Interviewer: The target is glutaredoxin, with this sequence: MAGRLDRTIRHADFAPMAKIEMYTQPWCPYCDRARALLTRKGAAFEEKEAPNGSALRKEAQERSGRTSVPQIFIDGASIGGSDELAALDRAGKLDALLVG

The starting binder is: QLPYSINDVRDEEFERIYKILEEADEEIDEILLSKGFSEKELARNYFVILVNIYKLKGVTSKEEMLEELRKL

Backbone model:
Amino acid sequence: MAGRLDRTIRHADFAPMAKIEMYTQPWCPYCDRARALLTRKGAAFEEKEAPNGSALRKEAQERSGRTSVPQIFIDGASIGGSDELAALDRAGKLDALLVG
Amino acid sequence: QLPYSINDVRDEEFERIYKILEEADEEIDEILLSKGFSEKELARNYFVILVNIYKLKGVTSKEEMLEELRKL
């Protein structure tokens, strides 16, 4: 699909894109939903696989105050999980955050 | 390969499919593994399989989902 190449060229000559991090785990439908939403927006993100009991899960908990995945951070700010990300999108606030 | 993605279901549809999964997760995993899917394939792809059954067959219950999975 020609659209994949287009999505990898984000603002090559424009303002910096937001730094997005997502802590996830395998077997996680809400992680799948958050991933699909960001992909639909053309947003690049760093995925950090953080299974229960791992050092990355502890890191996610320390940064977010939450024990669950997914946990999304945009420019270091804790967004929350899949529901919170979707709520920002429904409110029309997500696109501006993704730009940085 | 599959015609539908997670983006093709509304939030309420996602929740409905997720509730079926919560009720039958071991049964669903067992069926999919018996059909030749590896654990590696399923770790990121199993839910989109359920979405496709939902969209293609219109299933709304655990029993209907399990029946369709057994037919794969």

Designer: Every structure and binding outcome here is computed, not measured.

Interviewer: Estimate whether glutamate in place of the binder's Arg44, with methionine in place of Tyr46, improves, impairs or maintains binding.

Designer: It likely impairs it severely. In the starting binder, our first reference, these second-helix residues both meet the target: Arg44 forms a salt bridge with its Glu47, and Tyr46 rests against its Trp27 and Pro29. The variant cannot be placed reliably, and neither mutation can be blamed alone.

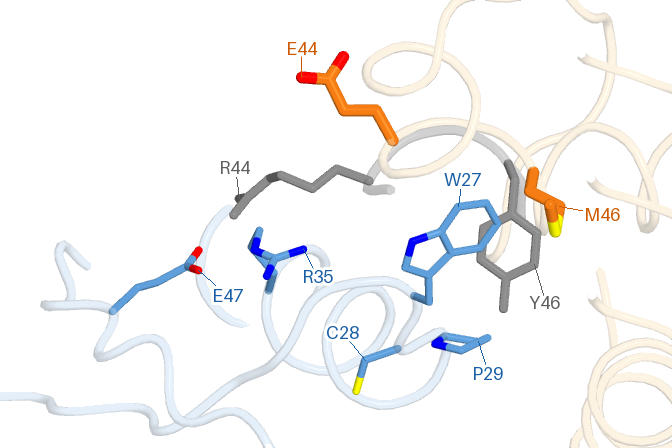
Glutamate and methionine in place of Arg44 and Tyr46 near target Trp27, Pro29, Arg35 and Glu47, with old side chains gray, new ones orange and target residues blue. Only one of the repeated predictions is pictured each time, with dashes for its possible hydrogen bonds; the text follows the consensus of the predictions, so the two can differ.

Interviewer: What does tyrosine in place of Phe47 do to affinity?

Designer: It sharply reduces predicted affinity. Phe47, also on the second helix, lies against target Pro29, while the variant has no dependable pose. The added hydroxyl may suit that nonpolar contact poorly.

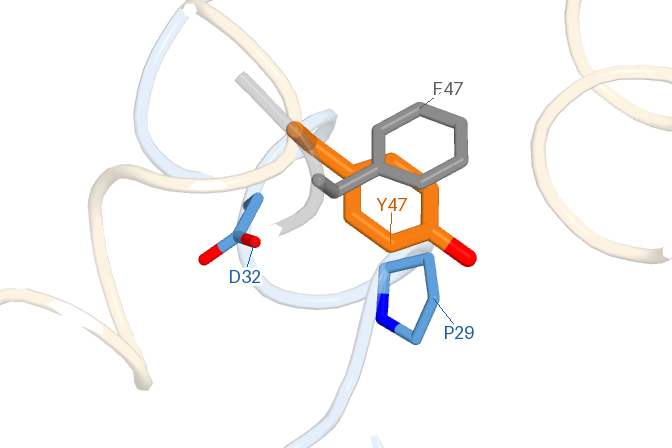
Tyrosine in place of Phe47, near target Pro29 and Asp32.

Interviewer: Would alanine in place of both Ile6 and Leu42 tighten or loosen the grip?

Designer: Loosen it, in the prediction. Ala6, in the binder's opening loop, keeps target Arg33 and adds Asp32, but Ala42 hardly reaches target Trp27. Despite new contacts elsewhere, binder Asp11 loses its salt bridge to target Arg90, which may contribute.

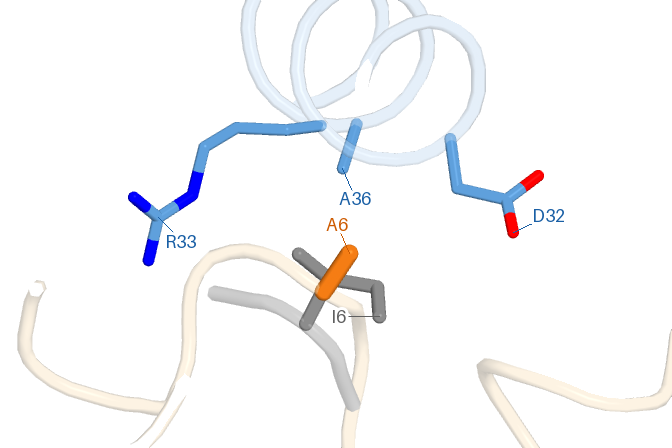
Alanine in place of Ile6, near target Asp32, Arg33 and Ala36.

Interviewer: So if I introduce lysine in place of Asp29 and alanine in place of Leu42, does binding go down?

Designer: No, predicted binding goes up, and this becomes the reference. Asp29, on the first helix, only grazes target Trp27, whereas lysine lies against it. Ala42 keeps contact there, and binder Tyr46 gains a hydrogen bond to that tryptophan's backbone. Lysine's long, positive side chain plausibly suits the aromatic ring, though either mutation could be responsible.

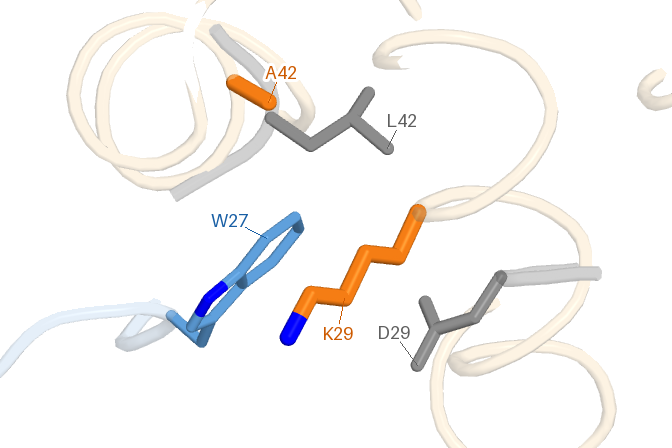
Lysine and alanine in place of Asp29 and Leu42, near target Trp27.

Interviewer: On this reference, how do you rate tyrosine in place of Phe47?

Designer: It likely impairs binding severely again. Both rings touch target Pro29, so the contacts don't explain it. Burying a hydroxyl without a partner is one possible cost.

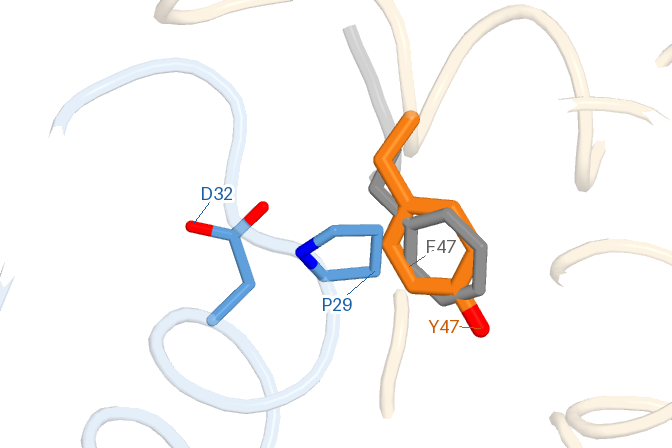
Tyrosine in place of Phe47, beside target Pro29 and Asp32.

Interviewer: What does lysine in place of Asp25 do to affinity?

Designer: It reduces predicted affinity. Asp25, on the first helix, has no steady target contact, and lysine reaches target Trp27. That added contact leaves the decline unexplained.

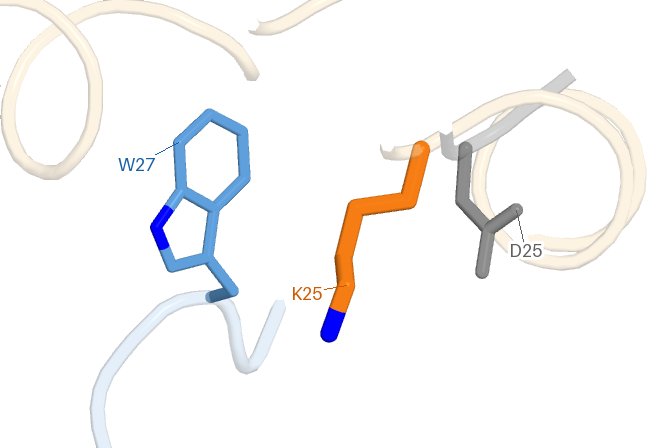
Lysine in place of Asp25, near target Trp27.

Interviewer: Would tryptophan in place of Phe14, with leucine in place of Tyr18, tighten or loosen the grip?

Designer: Loosen it greatly, the prediction says, leaving no trustworthy pose. Both original first-helix rings cover target Pro29 and Tyr30, and Phe14 also meets target Arg33. Enlarging one and removing the other may spoil a close fit, but their effects are inseparable here.

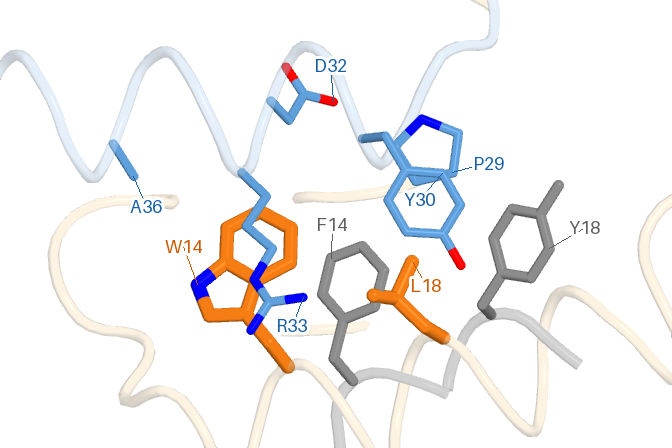
Tryptophan and leucine in place of Phe14 and Tyr18, near target Pro29, Tyr30 and Arg33.

Interviewer: With methionine in place of Asn7 and tyrosine in place of Lys29, does binding go down?

Designer: Yes, computed binding drops steeply. Methionine touches target Ala36, Leu37 and Arg40 but loses the loop asparagine's hydrogen bond to the Ala36 backbone. Tyr29 still meets target Trp27, while binder Tyr46 loses its hydrogen bond there. Either loss could matter.

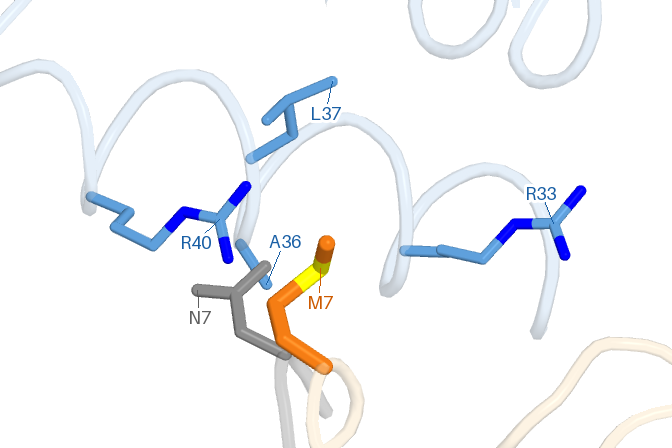
Methionine in place of Asn7, near target Ala36, Leu37 and Arg40.

Interviewer: Estimate the effect of tryptophan in place of Lys29.

Designer: It likely impairs binding severely. Lysine rests on target Trp27, but the variant finds no convincing placement. A bulky ring may fit poorly where a flexible chain sits, which agrees with the tyrosine variant.

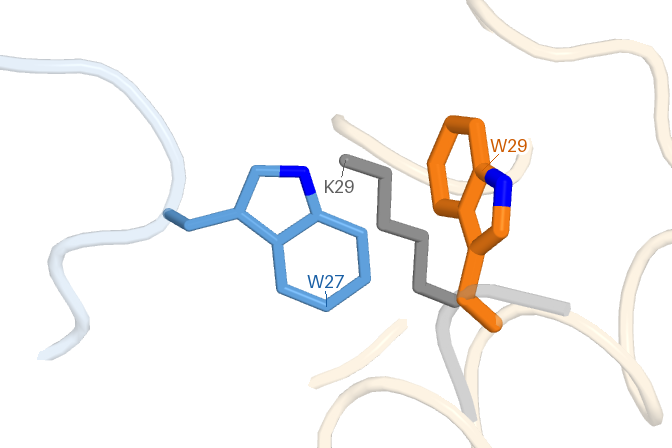
Tryptophan in place of Lys29, near target Trp27.

Interviewer: What does leucine in place of Glu15 do to affinity?

Designer: It greatly reduces modelled affinity. Glu15, on the first helix, hydrogen-bonds to target Tyr30. Leucine only brushes that residue and the binder shifts, suggesting that the bond helps position it.

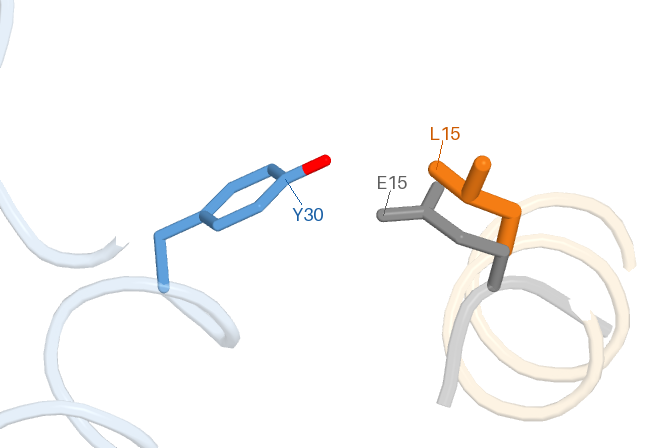
Leucine in place of Glu15, near target Tyr30.

Interviewer: Would tryptophan in place of Ile6, with aspartate in place of Asn7, tighten or loosen the grip?

Designer: Loosen it, by prediction. Tryptophan adds target Ala36 to isoleucine's contacts with target Asp32 and Arg33. Aspartate forms a salt bridge with target Arg40 but gives up the hydrogen bond and packing at Ala36. The gains apparently fall short.

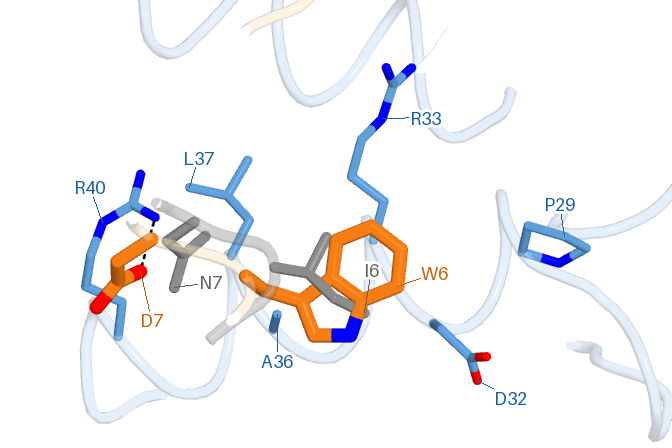
Tryptophan and aspartate in place of Ile6 and Asn7, near target Asp32, Arg33, Ala36 and Arg40.

Interviewer: So with only tryptophan in place of Ile6, does binding go down?

Designer: Yes, predicted binding drops sharply. Tryptophan again reaches target Ala36, and binder Asn7 loses its hydrogen bond and packing there. The large ring may displace its neighbour, a cost that aspartate's salt bridge perhaps softens in the previous variant.

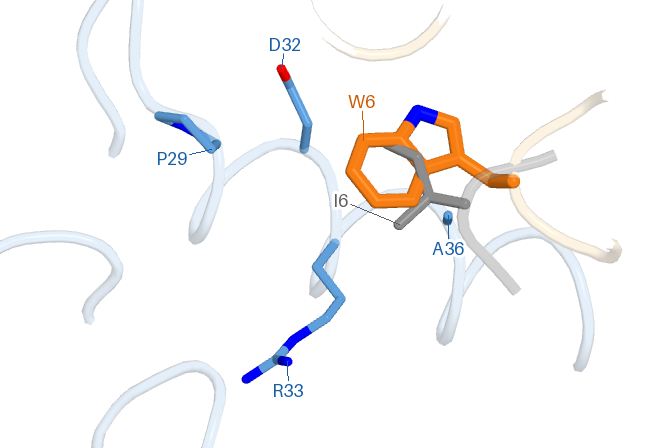
Tryptophan in place of Ile6, near target Asp32, Arg33 and Ala36.

Interviewer: Does tyrosine in place of Arg44 improve, impair or maintain binding?

Designer: It likely maintains it, and the reference stays. The salt bridge to target Glu47 goes, but so does a like charge beside target Arg35. Tyrosine leans on the target's Pro26 and Arg35 and hydrogen-bonds to its Glu49, seemingly an even trade.

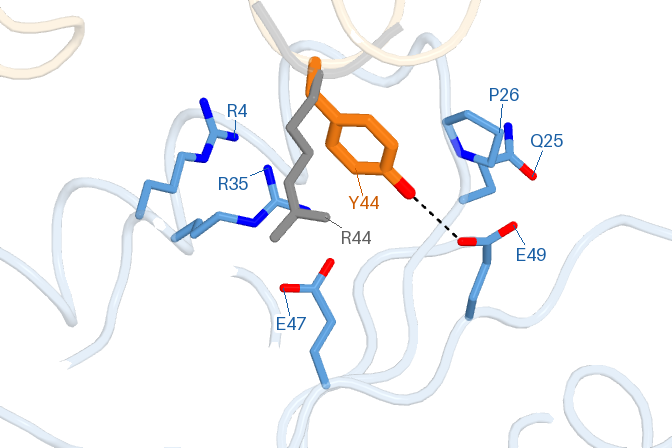
Tyrosine in place of Arg44, near target Pro26, Arg35, Glu47 and Glu49.

Interviewer: What does isoleucine in place of Glu15 do to affinity?

Designer: It greatly reduces expected affinity, and the pose becomes uncertain. Like leucine, isoleucine has no polar group for target Tyr30, which strengthens the case for glutamate's hydrogen bond.

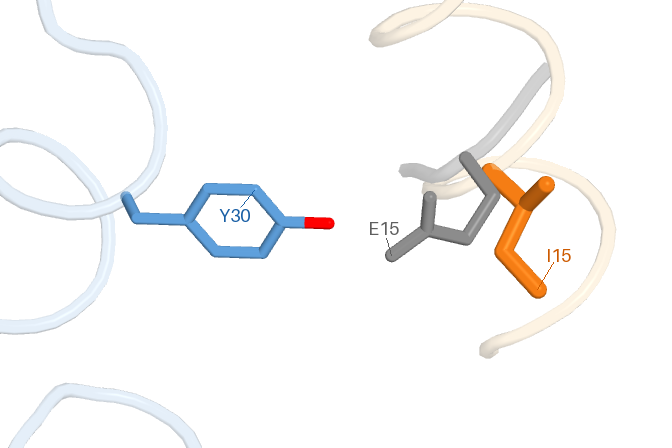
Isoleucine in place of Glu15, laid onto the reference pose near target Tyr30.

Interviewer: Would histidine in place of Asn7 tighten or loosen the grip?

Designer: Loosen it greatly, as modelled. Histidine only skims target Arg40 and loses the hydrogen bond and packing at target Ala36. Binder Arg44 also stops packing against target Arg35. The ring probably cannot reproduce the small amide's geometry.

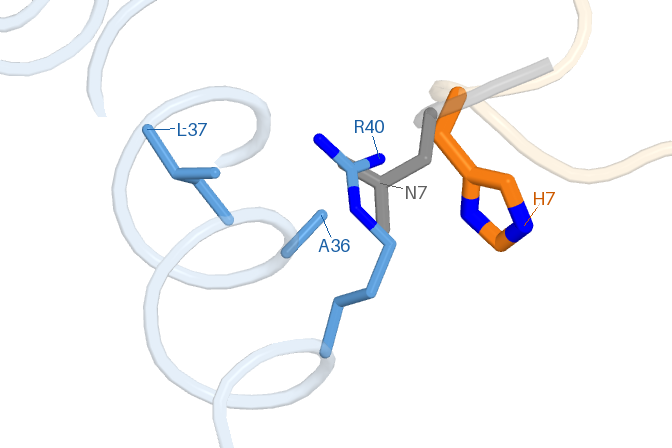
Histidine in place of Asn7, near target Ala36, Leu37 and Arg40.

Interviewer: If I introduce serine in place of Leu21, does binding go down?

Designer: No, predicted binding goes up, making this the reference. On the first helix, leucine presses against target Pro29, which serine scarcely reaches. Binder Asn7 moves its hydrogen bond from the backbone of target Ala36 to that of Leu37, and binder Tyr46 loses its bond to target Trp27. A smaller residue may let the binder settle differently, but the contacts offer no clear explanation.

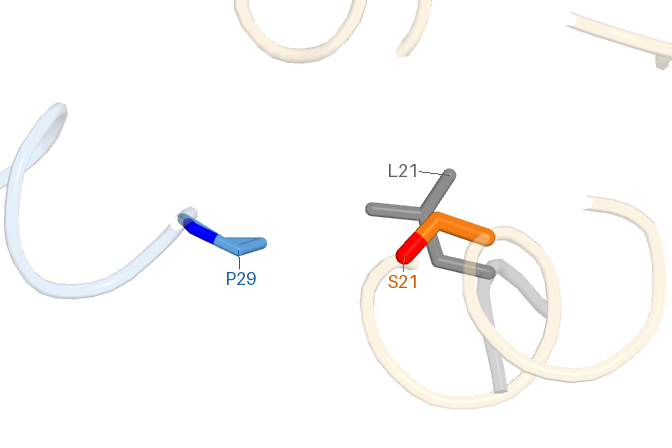
Serine in place of Leu21, near target Pro29.

Interviewer: Estimate the effect of lysine in place of Asp25 on this reference.

Designer: It likely improves binding, and it is carried forward. Aspartate has no steady contact and lysine just grazes target Trp27, which explains little. The same mutation is unfavorable with Leu21 present, so its value seems to depend on that binder position, one helical turn away.

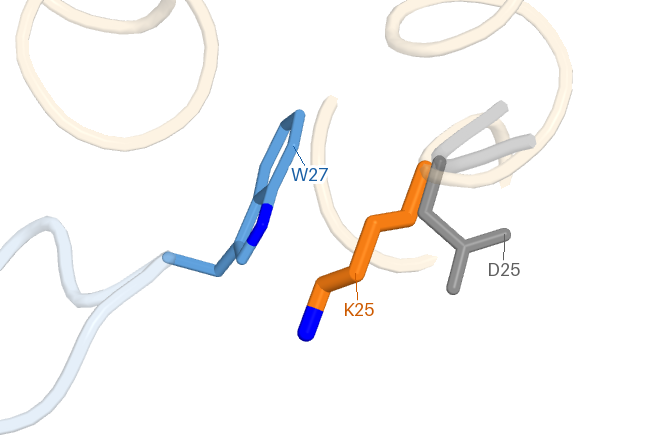
Lysine in place of Asp25, beside target Trp27.

Interviewer: What does serine in place of Tyr46 do to affinity?

Designer: It leaves predicted affinity about the same, so the reference keeps tyrosine. Serine retains contact with target Trp27 and loses Pro29, suggesting that the ring is dispensable in this setting.

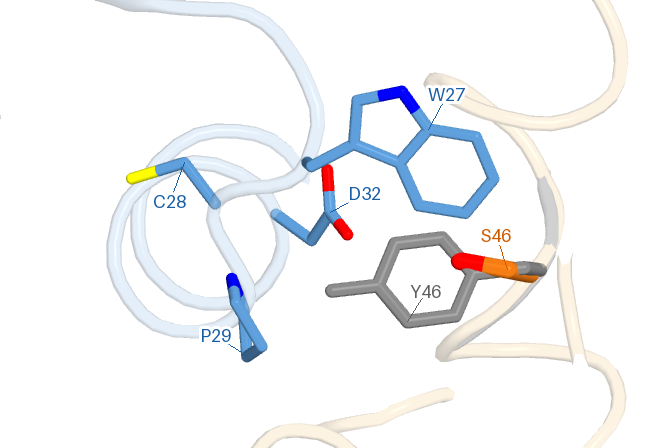
Serine in place of Tyr46, near target Trp27 and Pro29.

Interviewer: Which design is best overall?

Designer: The one with serine in place of Leu21, lysine in place of both Asp25 and Asp29, and alanine in place of Leu42. It has a confidently modelled interface and is predicted to bind far better than the start. Its sequence is: QLPYSINDVRDEEFERIYKISEEAKEEIKEILLSKGFSEKEAARNYFVILVNIYKLKGVTSKEEMLEELRKL

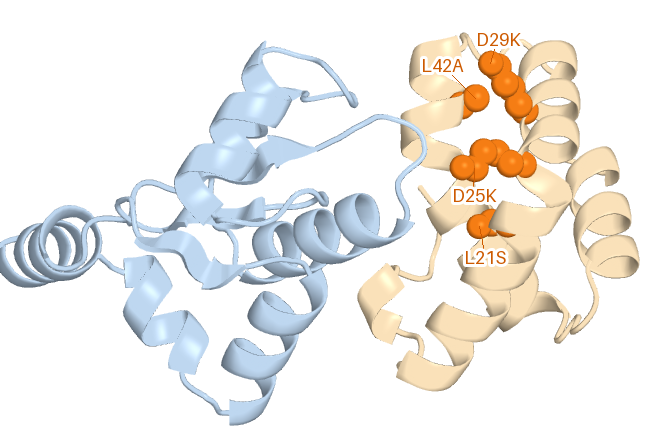
The final complex, with the target pale blue, the binder pale orange and side chains that differ from the start as orange spheres.

Interviewer: What does this target want from a binder?

Designer: The predictions favor covering target Pro29 with the rings of binder Phe14, Tyr18 and Phe47, and giving target Tyr30 a hydrogen bond from Glu15. In the binder's loop, they favor isoleucine at 6 against target Asp32 and Arg33, and asparagine at 7 against target Ala36 and Arg40, although its hydrogen bond is absent from the final model. Binder Asp11 pairs with target Arg33 and Arg90, but no variant tests it.

Beside target Trp27, they favor binder Lys29 together with Ala42, as well as a small serine at 21 and, only with it, Lys25. Binder positions 44 and 46 tolerate tyrosine and serine respectively, though glutamate and methionine together fare badly.

They argue against tryptophan at binder positions 6 or 29, histidine at 7, leucine or isoleucine at 15, a hydroxyl on the ring at 47, and tryptophan at 14 combined with leucine at 18.